Questions and Answers on a Nanobody for a SocA Family Protein

How does a small protein grip a surface that is both acidic and greasy? The target here, a bacterial SocA family protein, poses that problem. Its site has several glutamates along a helix, next to a patch built from tryptophan, isoleucine and methionine, with a flexible tail close by. Charge left unanswered is costly, and so is a greasy patch left open to water. The binder is a nanobody, a single antibody domain that reaches the site mostly through its first and third loops (CDR1 and CDR3). Every structure and every change in binding described here is a computed prediction; none has been measured.

Target sequence: MAIEERSRVITAQAAADFVVAFSHQHGDPVSNLKLQKLLYYAQAWHLAIHDEPLFRDPIQAWVHGPVVPSVYQHYKDWAWKPIEDTPAIPALDQRTNEHLEEVMGTYGTMTAYGLELLTHEEAPWRNARAGIPADEPSNAVISHEDMKAFYRSRMNG
Starting nanobody: QVQLVESGGGLVQPGGSLRLSCAASRRISSSYTMGWYRQAPGKERESVASHLSGGSTKYADSVKGRFTISRDNAKNTVYLQMNSLKPEDTAVYYCTTKSMISGRRSWGQGTQVTVSS

Structure prediction before any mutation:
């Protein structure tokens, strides 16, 4: 189990490549800001549902919501514009593909700003920023345990 | 959009058994729960049994020990084995799925179970 579960862990960039490719296929390319929020929800729900991370890259609690710094840097030259890179679709297993597609179907139609507001209302981002003013920059890492606990509580009901 | 088709309902005497089946039109991902609800005449639809992600099951108190839910992922099918049936189990039984992420729920058309002495 543990060995098999570790073999399913991907990089955050592989998840990002999927999201960017998927958004192009559906005619709605994502910005870097929106991509970061989608990666956050992909990770948080994966922890809640499967009790394991989708990727090991850290997610930080920035002013405008959760960010995966390595992926953010990869796409920084796009700024606020939709990412028009056309990455190769990664070879992901069936469970991972289905997971990412469900995340895209749930959150992918929301605006980046709408997703930012949603993350600001949720415990994982707020706990990582505990004691920090809402407009103050921070590199604090959002806890896997907080993501898992919060989204498990949403899953039950 | 997944379609759910129930079968196996019918008329049975008290103390009898029935096995309900629910076939899904496509593979149901592990991020979905599957379950059974029922609705008796003049009453609200109520949960009967659920098969959660990870394999755990839940049952209404009124059916515990008598009903068993199971899931066959290879056949995209969920079953409800109903034993020791009582007249109060008479209802239309509905199969349902729910995304744990979106909360989106789909329903089957229902199958009638009638327990009559």
């Amino acid at each position: 189990m543990a060995i098999e579960e570790r073999s399913r862990v991907i990089t955050a960039q592989a998840a990002a490549d999927f999201v960017v490719a998927f958004s192009h296929q559906h005619g709605d390319p994502v910005s870097n800001l929106k991509l970061q929020k989608l990666l956050y929800y992909a990770q948080a729900w994966h922890l809640a549902i499967h009790d394991e991370p989708l990727f090991r890259d850290p997610i930080q609690a920035w002013v405008h919501g959760p960010v995966v710094p390595s992926v953010y840097q990869h796409y920084k030259d796009w700024a606020w514009k939709p990412i028009e890179d056309t990455p190769a679709i990664p070879a992901l297993d069936q469970r991972t593909n289905e997971h990412l597609e469900e995340v895209m179907g749930t959150y992918g139609t929301m605006t980046a700003y709408g997703l930012e507001l949603l993350t600001h209302e949720e415990a994982p981002w707020r706990n990582a920023r505990a004691g920090i003013p809402a407009d103050e920059p921070s590199n604090a890492v959002i806890s896997h345990e907080d993501m898992k606990a919060f989204y498990r509580s949403r899953m039950n009901g | 959009q997944v379609q759910l088709v129930e079968s196996g309902g019918g008329l049975v005497q008290p103390g009898g058994s029935l096995r309900l089946s629910c076939a899904a039109s496509r593979r149901i991902s592990s991020s979905y729960t599957m379950g059974w609800y029922r609705q008796a005449p003049g009453k609200e639809r109520e949960s009967v049994a659920s098969h959660l992600s990870g394999g755990s099951t839940k049952y209404a108190d009124s059916v515990k020990g008598r009903f068993t839910i199971s899931r066959d992922n290879a056949k995209n099918t969920v079953y409800l084995q109903m034993n020791s049936l009582k007249p109060e189990d008479t209802a239309v039984y509905y199969c349902t799925t729910k995304s744990m992420i979106s909360g989106r729920r789909s329903w089957g058309q229902g199958t009638q179970v009638t327990v009559s002495s």

Residues are numbered sequentially along each chain, not by an antibody scheme. In the starting model, binder Arg27 forms a salt bridge with target Glu98, binder Tyr32 and Ser99 hydrogen-bond to target Glu102, and binder Met100 and Ile101 cover target Trp45, Ile49 and Met155. This design is the first incumbent; each mutant is compared with the incumbent of its moment.

1. Q: The first mutant carries the substitutions Arg27Asn and Tyr32Trp, both in CDR1. Arg27 lies against target Gln94 and Glu98 and pairs with the latter's charge; Tyr32 touches and hydrogen-bonds to target Glu102. Claim: the mutant and the incumbent are predicted to bind about equally. True or false?
A: False; the mutant is predicted to bind worse, and the incumbent stays. Asn27 reaches only Gln94, and Trp32 touches Glu102 without the hydrogen bond, although binder Ser102 gains one there. The lost salt bridge is a likely cause, but the two substitutions are not separated.

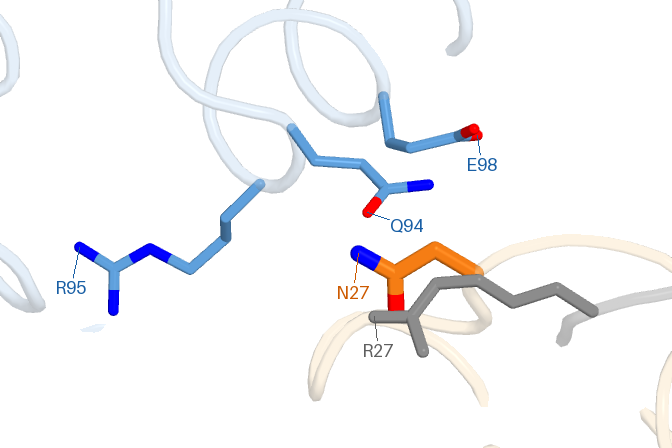
Close-up of Arg27Asn near target Gln94, Arg95 and Glu98, with the old side chain gray, the new one orange and the target blue. Only one of the repeated predictions is pictured each time, with dashes for its possible hydrogen bonds; some don't hold up in repeat predictions, and the text doesn't count them.

2. Q: The next mutant combines Ser31Asn in CDR1 with Ser99Gly and Ile101Trp in CDR3. Ser31 grazes target Ile49 and Glu102, Ser99 hydrogen-bonds to Glu102, and Ile101 sits against Trp45, Ile49, Glu102 and Thr106. In what direction, if any, would this move predicted binding?
A: Downward, by a large margin, so the incumbent stays. The model gives no dependable placement for the mutant, so new contacts cannot be read. Trp is much bulkier than Ile and may not fit the same space.

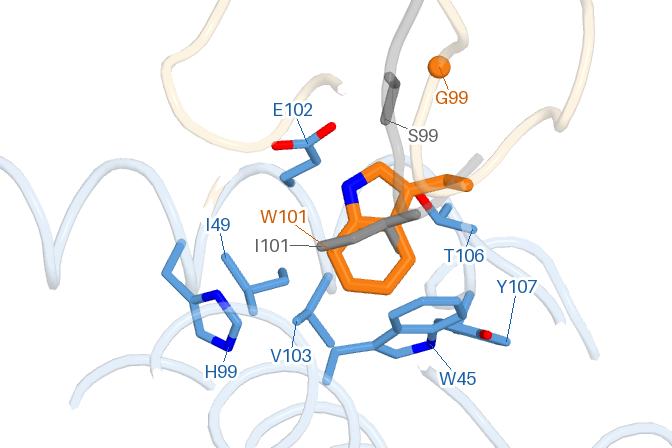
Close-up of Ile101Trp and Ser99Gly, with target Trp45, Ile49, Glu102 and Thr106 among the residues drawn.

3. Q: Two CDR1 serines change: Ser29Arg and Ser31Gln. Ser29 rests on target Glu98, while Ser31 only grazes Ile49 and Glu102. With respect to the target, is this mutant predicted to bind more tightly than the incumbent?
A: Yes, it is predicted to bind more tightly, and it becomes the incumbent. Arg29 forms salt bridges with Glu98, Glu101 and Glu102, and Gln31 lies against Ile49, His99 and Glu102. In exchange, binder Ser99 loses its hydrogen bond to Glu102 and Ile101 its contact there. A positive charge among three acids probably helps, though Gln31 may share the credit.

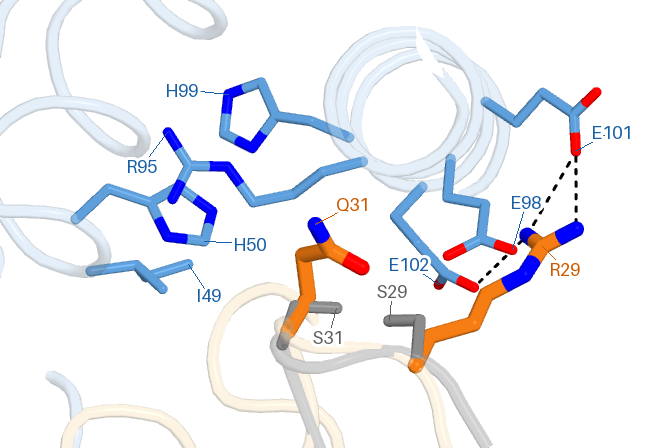
Close-up of Ser31Gln and Ser29Arg near target Ile49, His99, Glu98, Glu101 and Glu102.

4. Q: Now come Arg29Tyr, Tyr32Asp and Ser102Asp. Arg29 holds the three glutamates just described, Tyr32 hydrogen-bonds to target Glu102, and binder Ser102 touches target Thr106. Claim: mutant and incumbent are predicted to bind about equally. True or false?
A: False; the mutant is predicted to bind far worse, and the incumbent stays. Its placement is unreliable, so no contacts can be compared. The trio removes one positive charge and adds two negative ones facing an acidic helix, which probably repels.

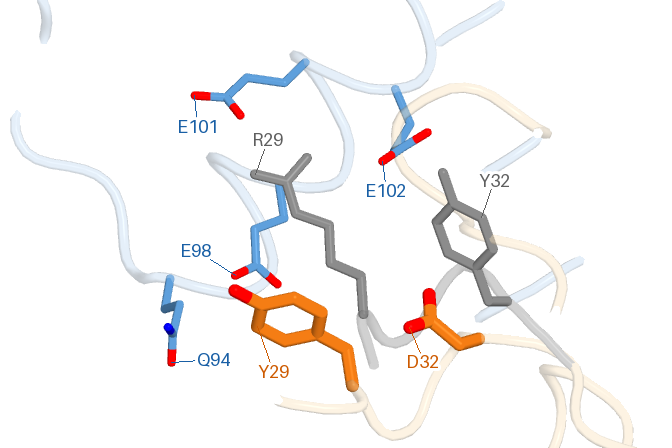
Close-up of Arg29Tyr and Tyr32Asp, laid onto the earlier design's pose, near target Gln94, Glu98, Glu101 and Glu102.

5. Q: This mutant has Arg27Tyr, Arg29Leu and Ile101Pro. Arg27 pairs with target Glu98, Arg29 with Glu98, Glu101 and Glu102, and Ile101 covers Trp45, Ile49 and Thr106. In what direction, if any, would predicted binding move?
A: Sharply downward; the incumbent is unchanged. Again the mutant has no trustworthy pose to inspect. Losing both arginines leaves the glutamates without their charge partners, a plausible reason, though the part played by Pro101 stays unknown.

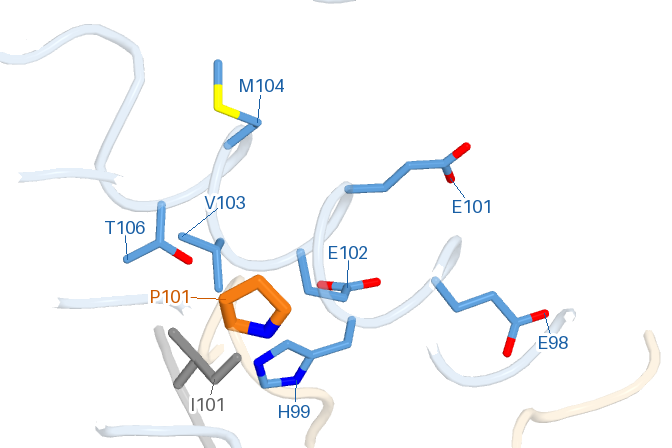
Close-up of Ile101Pro, laid onto the earlier design's pose, with target Glu98, His99, Glu102 and Thr106 among the residues drawn.

6. Q: Three CDR3 substitutions arrive together: Ile101Met, Ser102Asn and Arg105Ser. Ile101 covers target Trp45, Ile49 and Thr106, binder Ser102 touches Thr106, and Arg105 lightly meets Gly157. Is this mutant predicted to bind more tightly than the incumbent?
A: Yes, tighter binding is predicted, and the mutant becomes the incumbent. Met101 reaches Trp45, Glu102, Val103 and Thr106, and Asn102 hydrogen-bonds to Glu102 and Thr106; Ser105 makes no steady contact. Elsewhere, Ser99 regains its hydrogen bond to Glu102, Met100 pairs with Asn156 backbone to backbone, and Arg29 gives up its salt bridge with Glu102 only. The added polar contacts of Asn102 probably contribute, but no single substitution can claim the gain.

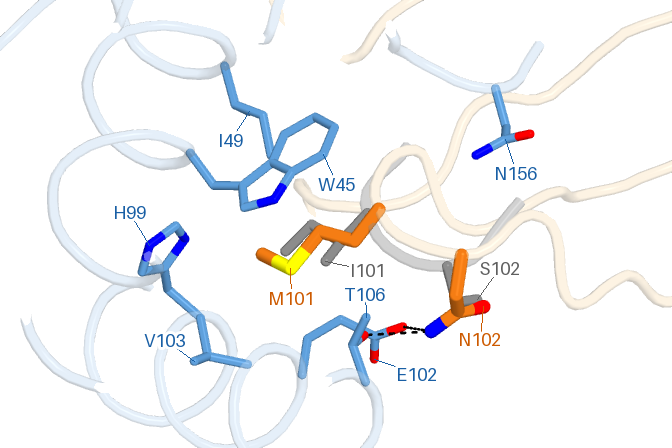
Close-up of Ile101Met and Ser102Asn, with target Trp45, Glu102, Val103 and Thr106 among the residues drawn.

7. Q: Leu52Tyr in CDR2 is joined by Asn102Gln in CDR3. Leu52 skims target Met155 and Gly157; Asn102 hydrogen-bonds to Glu102 and Thr106. Claim: the two designs are predicted to bind about equally. True or false?
A: False; the mutant is predicted to bind far worse, and the incumbent stays. No reliable pose emerges, so the contacts do not explain the drop. Either longer side chain may be too large for its place.

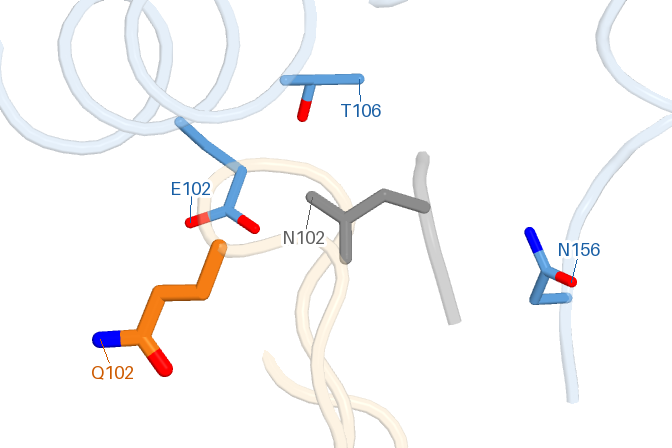
Close-up of Asn102Gln, laid onto the earlier design's pose, near target Glu102, Thr106 and Asn156.

8. Q: Consider Tyr32Met with Arg104Gln. Tyr32 touches and hydrogen-bonds to target Glu102, and binder Arg104 brushes target Gly105. Which way, if any, would predicted binding go?
A: Down, and far down; the incumbent holds. The mutant's position on the target is uncertain. Met has no good substitute for Tyr32's hydrogen bond to a charged glutamate, which may be part of the reason.

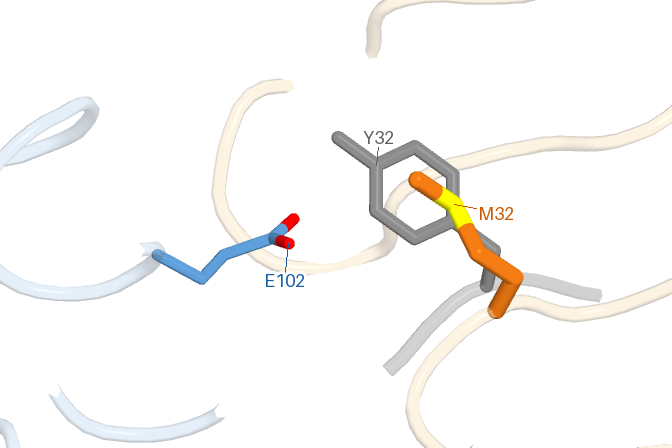
Close-up of Tyr32Met near target Glu102.

9. Q: Here the set is Gln31Asp, Met100Leu and Met101Ile. Gln31 touches target Ile49, Glu98, His99 and Glu102; Met100 covers Ile49 and Met155 and hydrogen-bonds through its backbone to Asn156; Met101 meets Trp45, Glu102, Val103 and Thr106. Is the mutant predicted to bind more tightly than the incumbent?
A: No; predicted binding is far weaker, and the incumbent stays. With no settled pose, new contacts cannot be named. Asp31 would put a negative charge beside two glutamates, a likely penalty, but the two greasy swaps are not tested apart from it.

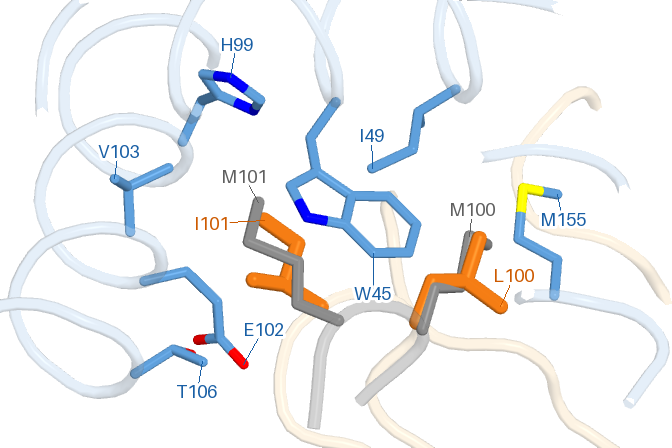
Close-up of Met101Ile and Met100Leu, with target Trp45, Ile49, Glu102 and Met155 among the residues drawn.

10. Q: CDR1 changes at three places: Arg27Ser, Arg29Gly and Gln31Pro. Arg27 has its salt bridge with target Glu98, Arg29 has salt bridges with Glu98 and Glu101, and Gln31 touches Ile49, Glu98, His99 and Glu102. Claim: predicted binding is about equal. True or false?
A: False; the mutant is predicted to bind far worse, and the incumbent remains. Ser27 merely touches Glu98, Gly29 offers it a backbone hydrogen bond, and Pro31 keeps only Glu98 and Glu102. Small gains appear, with Ser30 hydrogen-bonding to His50 and Met101 touching His99. They probably cannot repay the loss of every CDR1 salt bridge.

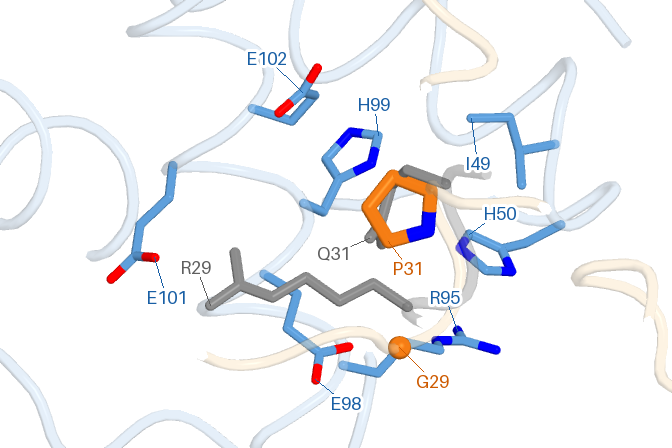
Close-up of Gln31Pro and Arg29Gly, with target Ile49, Glu98, His99, Glu101 and Glu102 among the residues drawn.

11. Q: Met100Tyr and Asn102Gln come together. Met100 covers target Ile49 and Met155 and pairs with Asn156 through its backbone; binder Asn102 hydrogen-bonds to Glu102 and Thr106. In what direction, if any, would predicted binding move?
A: Downward by a large margin, leaving the incumbent in place. Tyr100 touches Trp45 and Met155 but loses Ile49 and the Asn156 pairing. Gln102 keeps its hydrogen bond to Glu102 but not to Thr106. Arg29 trades its Glu98 salt bridge for one with Glu102, and Gln31 gains a hydrogen bond to Glu98's backbone while leaving His99. The bulkier Tyr probably disturbs the loop's fit.

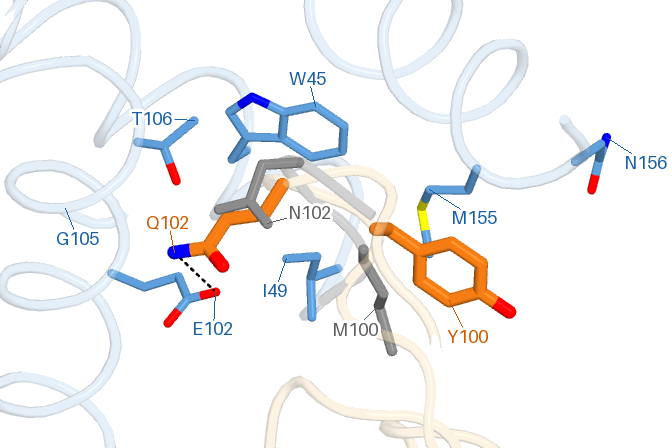
Close-up of Met100Tyr and Asn102Gln, with target Trp45, Glu102, Thr106, Met155 and Asn156 among the residues drawn.

12. Q: The same two positions change again, as Met100Thr and Asn102Ser. The old residues make the contacts just described for the incumbent. Is the mutant predicted to bind more tightly?
A: No; binding is predicted to be far weaker, and the incumbent stays. Thr100 keeps Ile49, Met155 and the Asn156 pairing and adds Trp45, while Ser102 keeps only its touch on Thr106. New contacts form elsewhere: Gln31 and Thr33 hydrogen-bond to the backbones of Arg95 and Asn156, and Leu52 meets Gly157. The lost Asn102 hydrogen bonds may matter, but the contacts do not account for so large a drop.

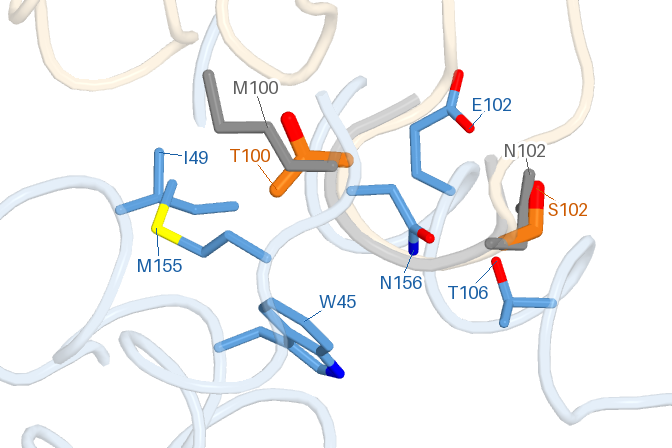
Close-up of Met100Thr and Asn102Ser, with target Trp45, Ile49, Glu102, Thr106 and Asn156 among the residues drawn.

13. Q: Tyr32Ser and Ser99Val both alter side chains that hydrogen-bond to target Glu102. Claim: mutant and incumbent are predicted to bind about equally. True or false?
A: False; the mutant is predicted to bind far worse, and the incumbent stays. Ser32 makes no lasting contact, Val99 touches Glu102 without a hydrogen bond, and Gln31 also drops its contact there. Taking two polar partners from one charged residue is the likely reason.

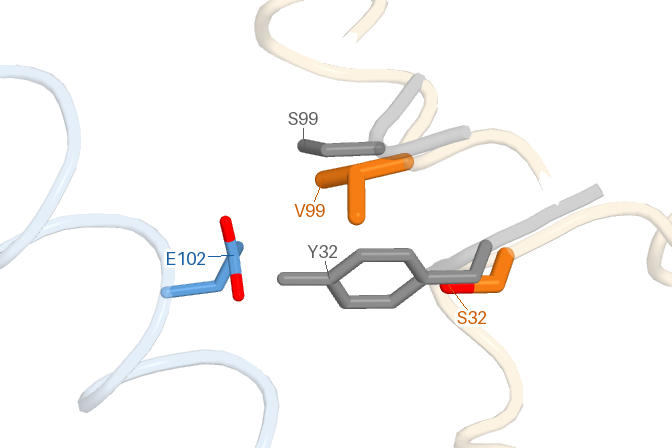
Close-up of Ser99Val and Tyr32Ser near target Glu102.

14. Q: This mutant has Arg29Lys, Lys98Leu and Met100Thr. Arg29 bridges target Glu98 and Glu101, binder Lys98 skims Gly157, and Met100 covers Ile49 and Met155 and pairs with Asn156. Which way, if any, would predicted binding move?
A: Strongly downward, and the incumbent is kept. The mutant's pose is not dependable, so the contacts give no explanation. Lys29 keeps the positive charge, so charge at that position cannot be the whole story.

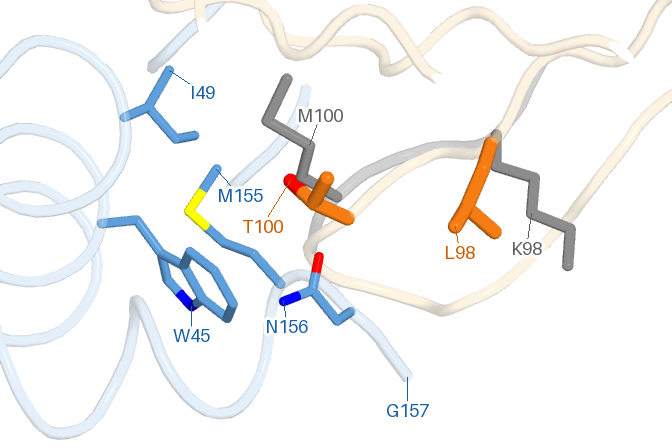
Close-up of Met100Thr and Lys98Leu near target Trp45, Ile49, Met155, Asn156 and Gly157.

15. Q: Arg27Asn returns, now with Thr33Ile and Arg104Glu. Arg27 pairs with target Glu98, Thr33 touches Gly157, and binder Arg104 grazes target Gly105. Is this mutant predicted to bind more tightly than the incumbent?
A: No; far weaker binding is predicted, and the incumbent is untouched. No firm pose is available. Two positive charges vanish and a negative one appears, a poor match for an acidic site, though Ile33 may also contribute.

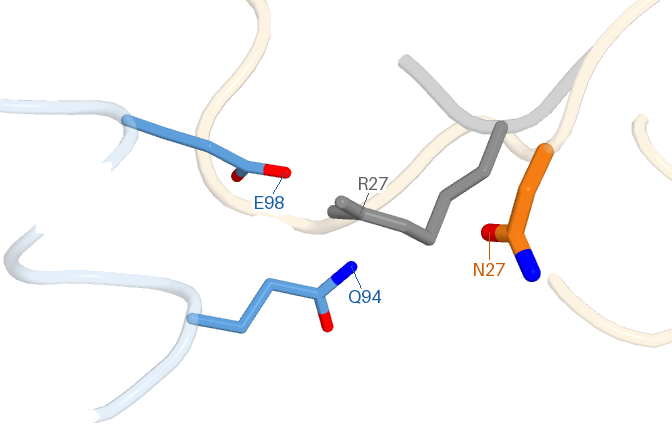
Close-up of Arg27Asn, laid onto the earlier design's pose, near target Gln94 and Glu98.

Which design is best overall? It is the incumbent set by the mutant with Ile101Met, Ser102Asn and Arg105Ser, which also carries Ser29Arg and Ser31Gln. It is predicted to bind far better than the starting nanobody.

Final design: QVQLVESGGGLVQPGGSLRLSCAASRRIRSQYTMGWYRQAPGKERESVASHLSGGSTKYADSVKGRFTISRDNAKNTVYLQMNSLKPEDTAVYYCTTKSMMNGRSSWGQGTQVTVSS

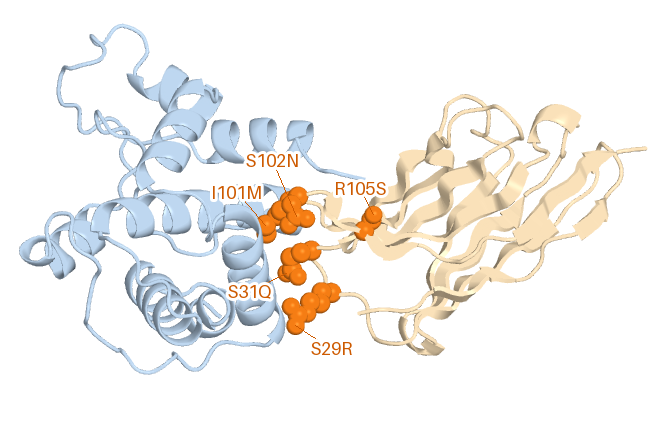
The whole final complex, with the target pale blue, the binder pale orange and the side chains that differ from the start shown as orange spheres.

What does this target want from a binder? The predictions favor positive charge facing target Glu98 and Glu101: arginine at binder positions 27 and 29. Every replacement tried at either of these arginines came with a predicted loss, even lysine at 29, though always in company. Around target Glu102 they favor neutral polar partners: Tyr32, Ser99 and Asn102, with Gln31 alongside. Added acids here accompany large predicted losses. Over Trp45, Ile49 and Met155 they favor methionine at 100 and 101; Tyr, Thr and Leu at 100, and Trp, Pro and a return to Ile at 101, all sit in weaker mutants. Asn102 looks particular too, since mutants with Gln or Ser in its place do worse. Because every mutant combines substitutions, these are leanings for each position, not proofs, and single substitutions would be the natural way to test them.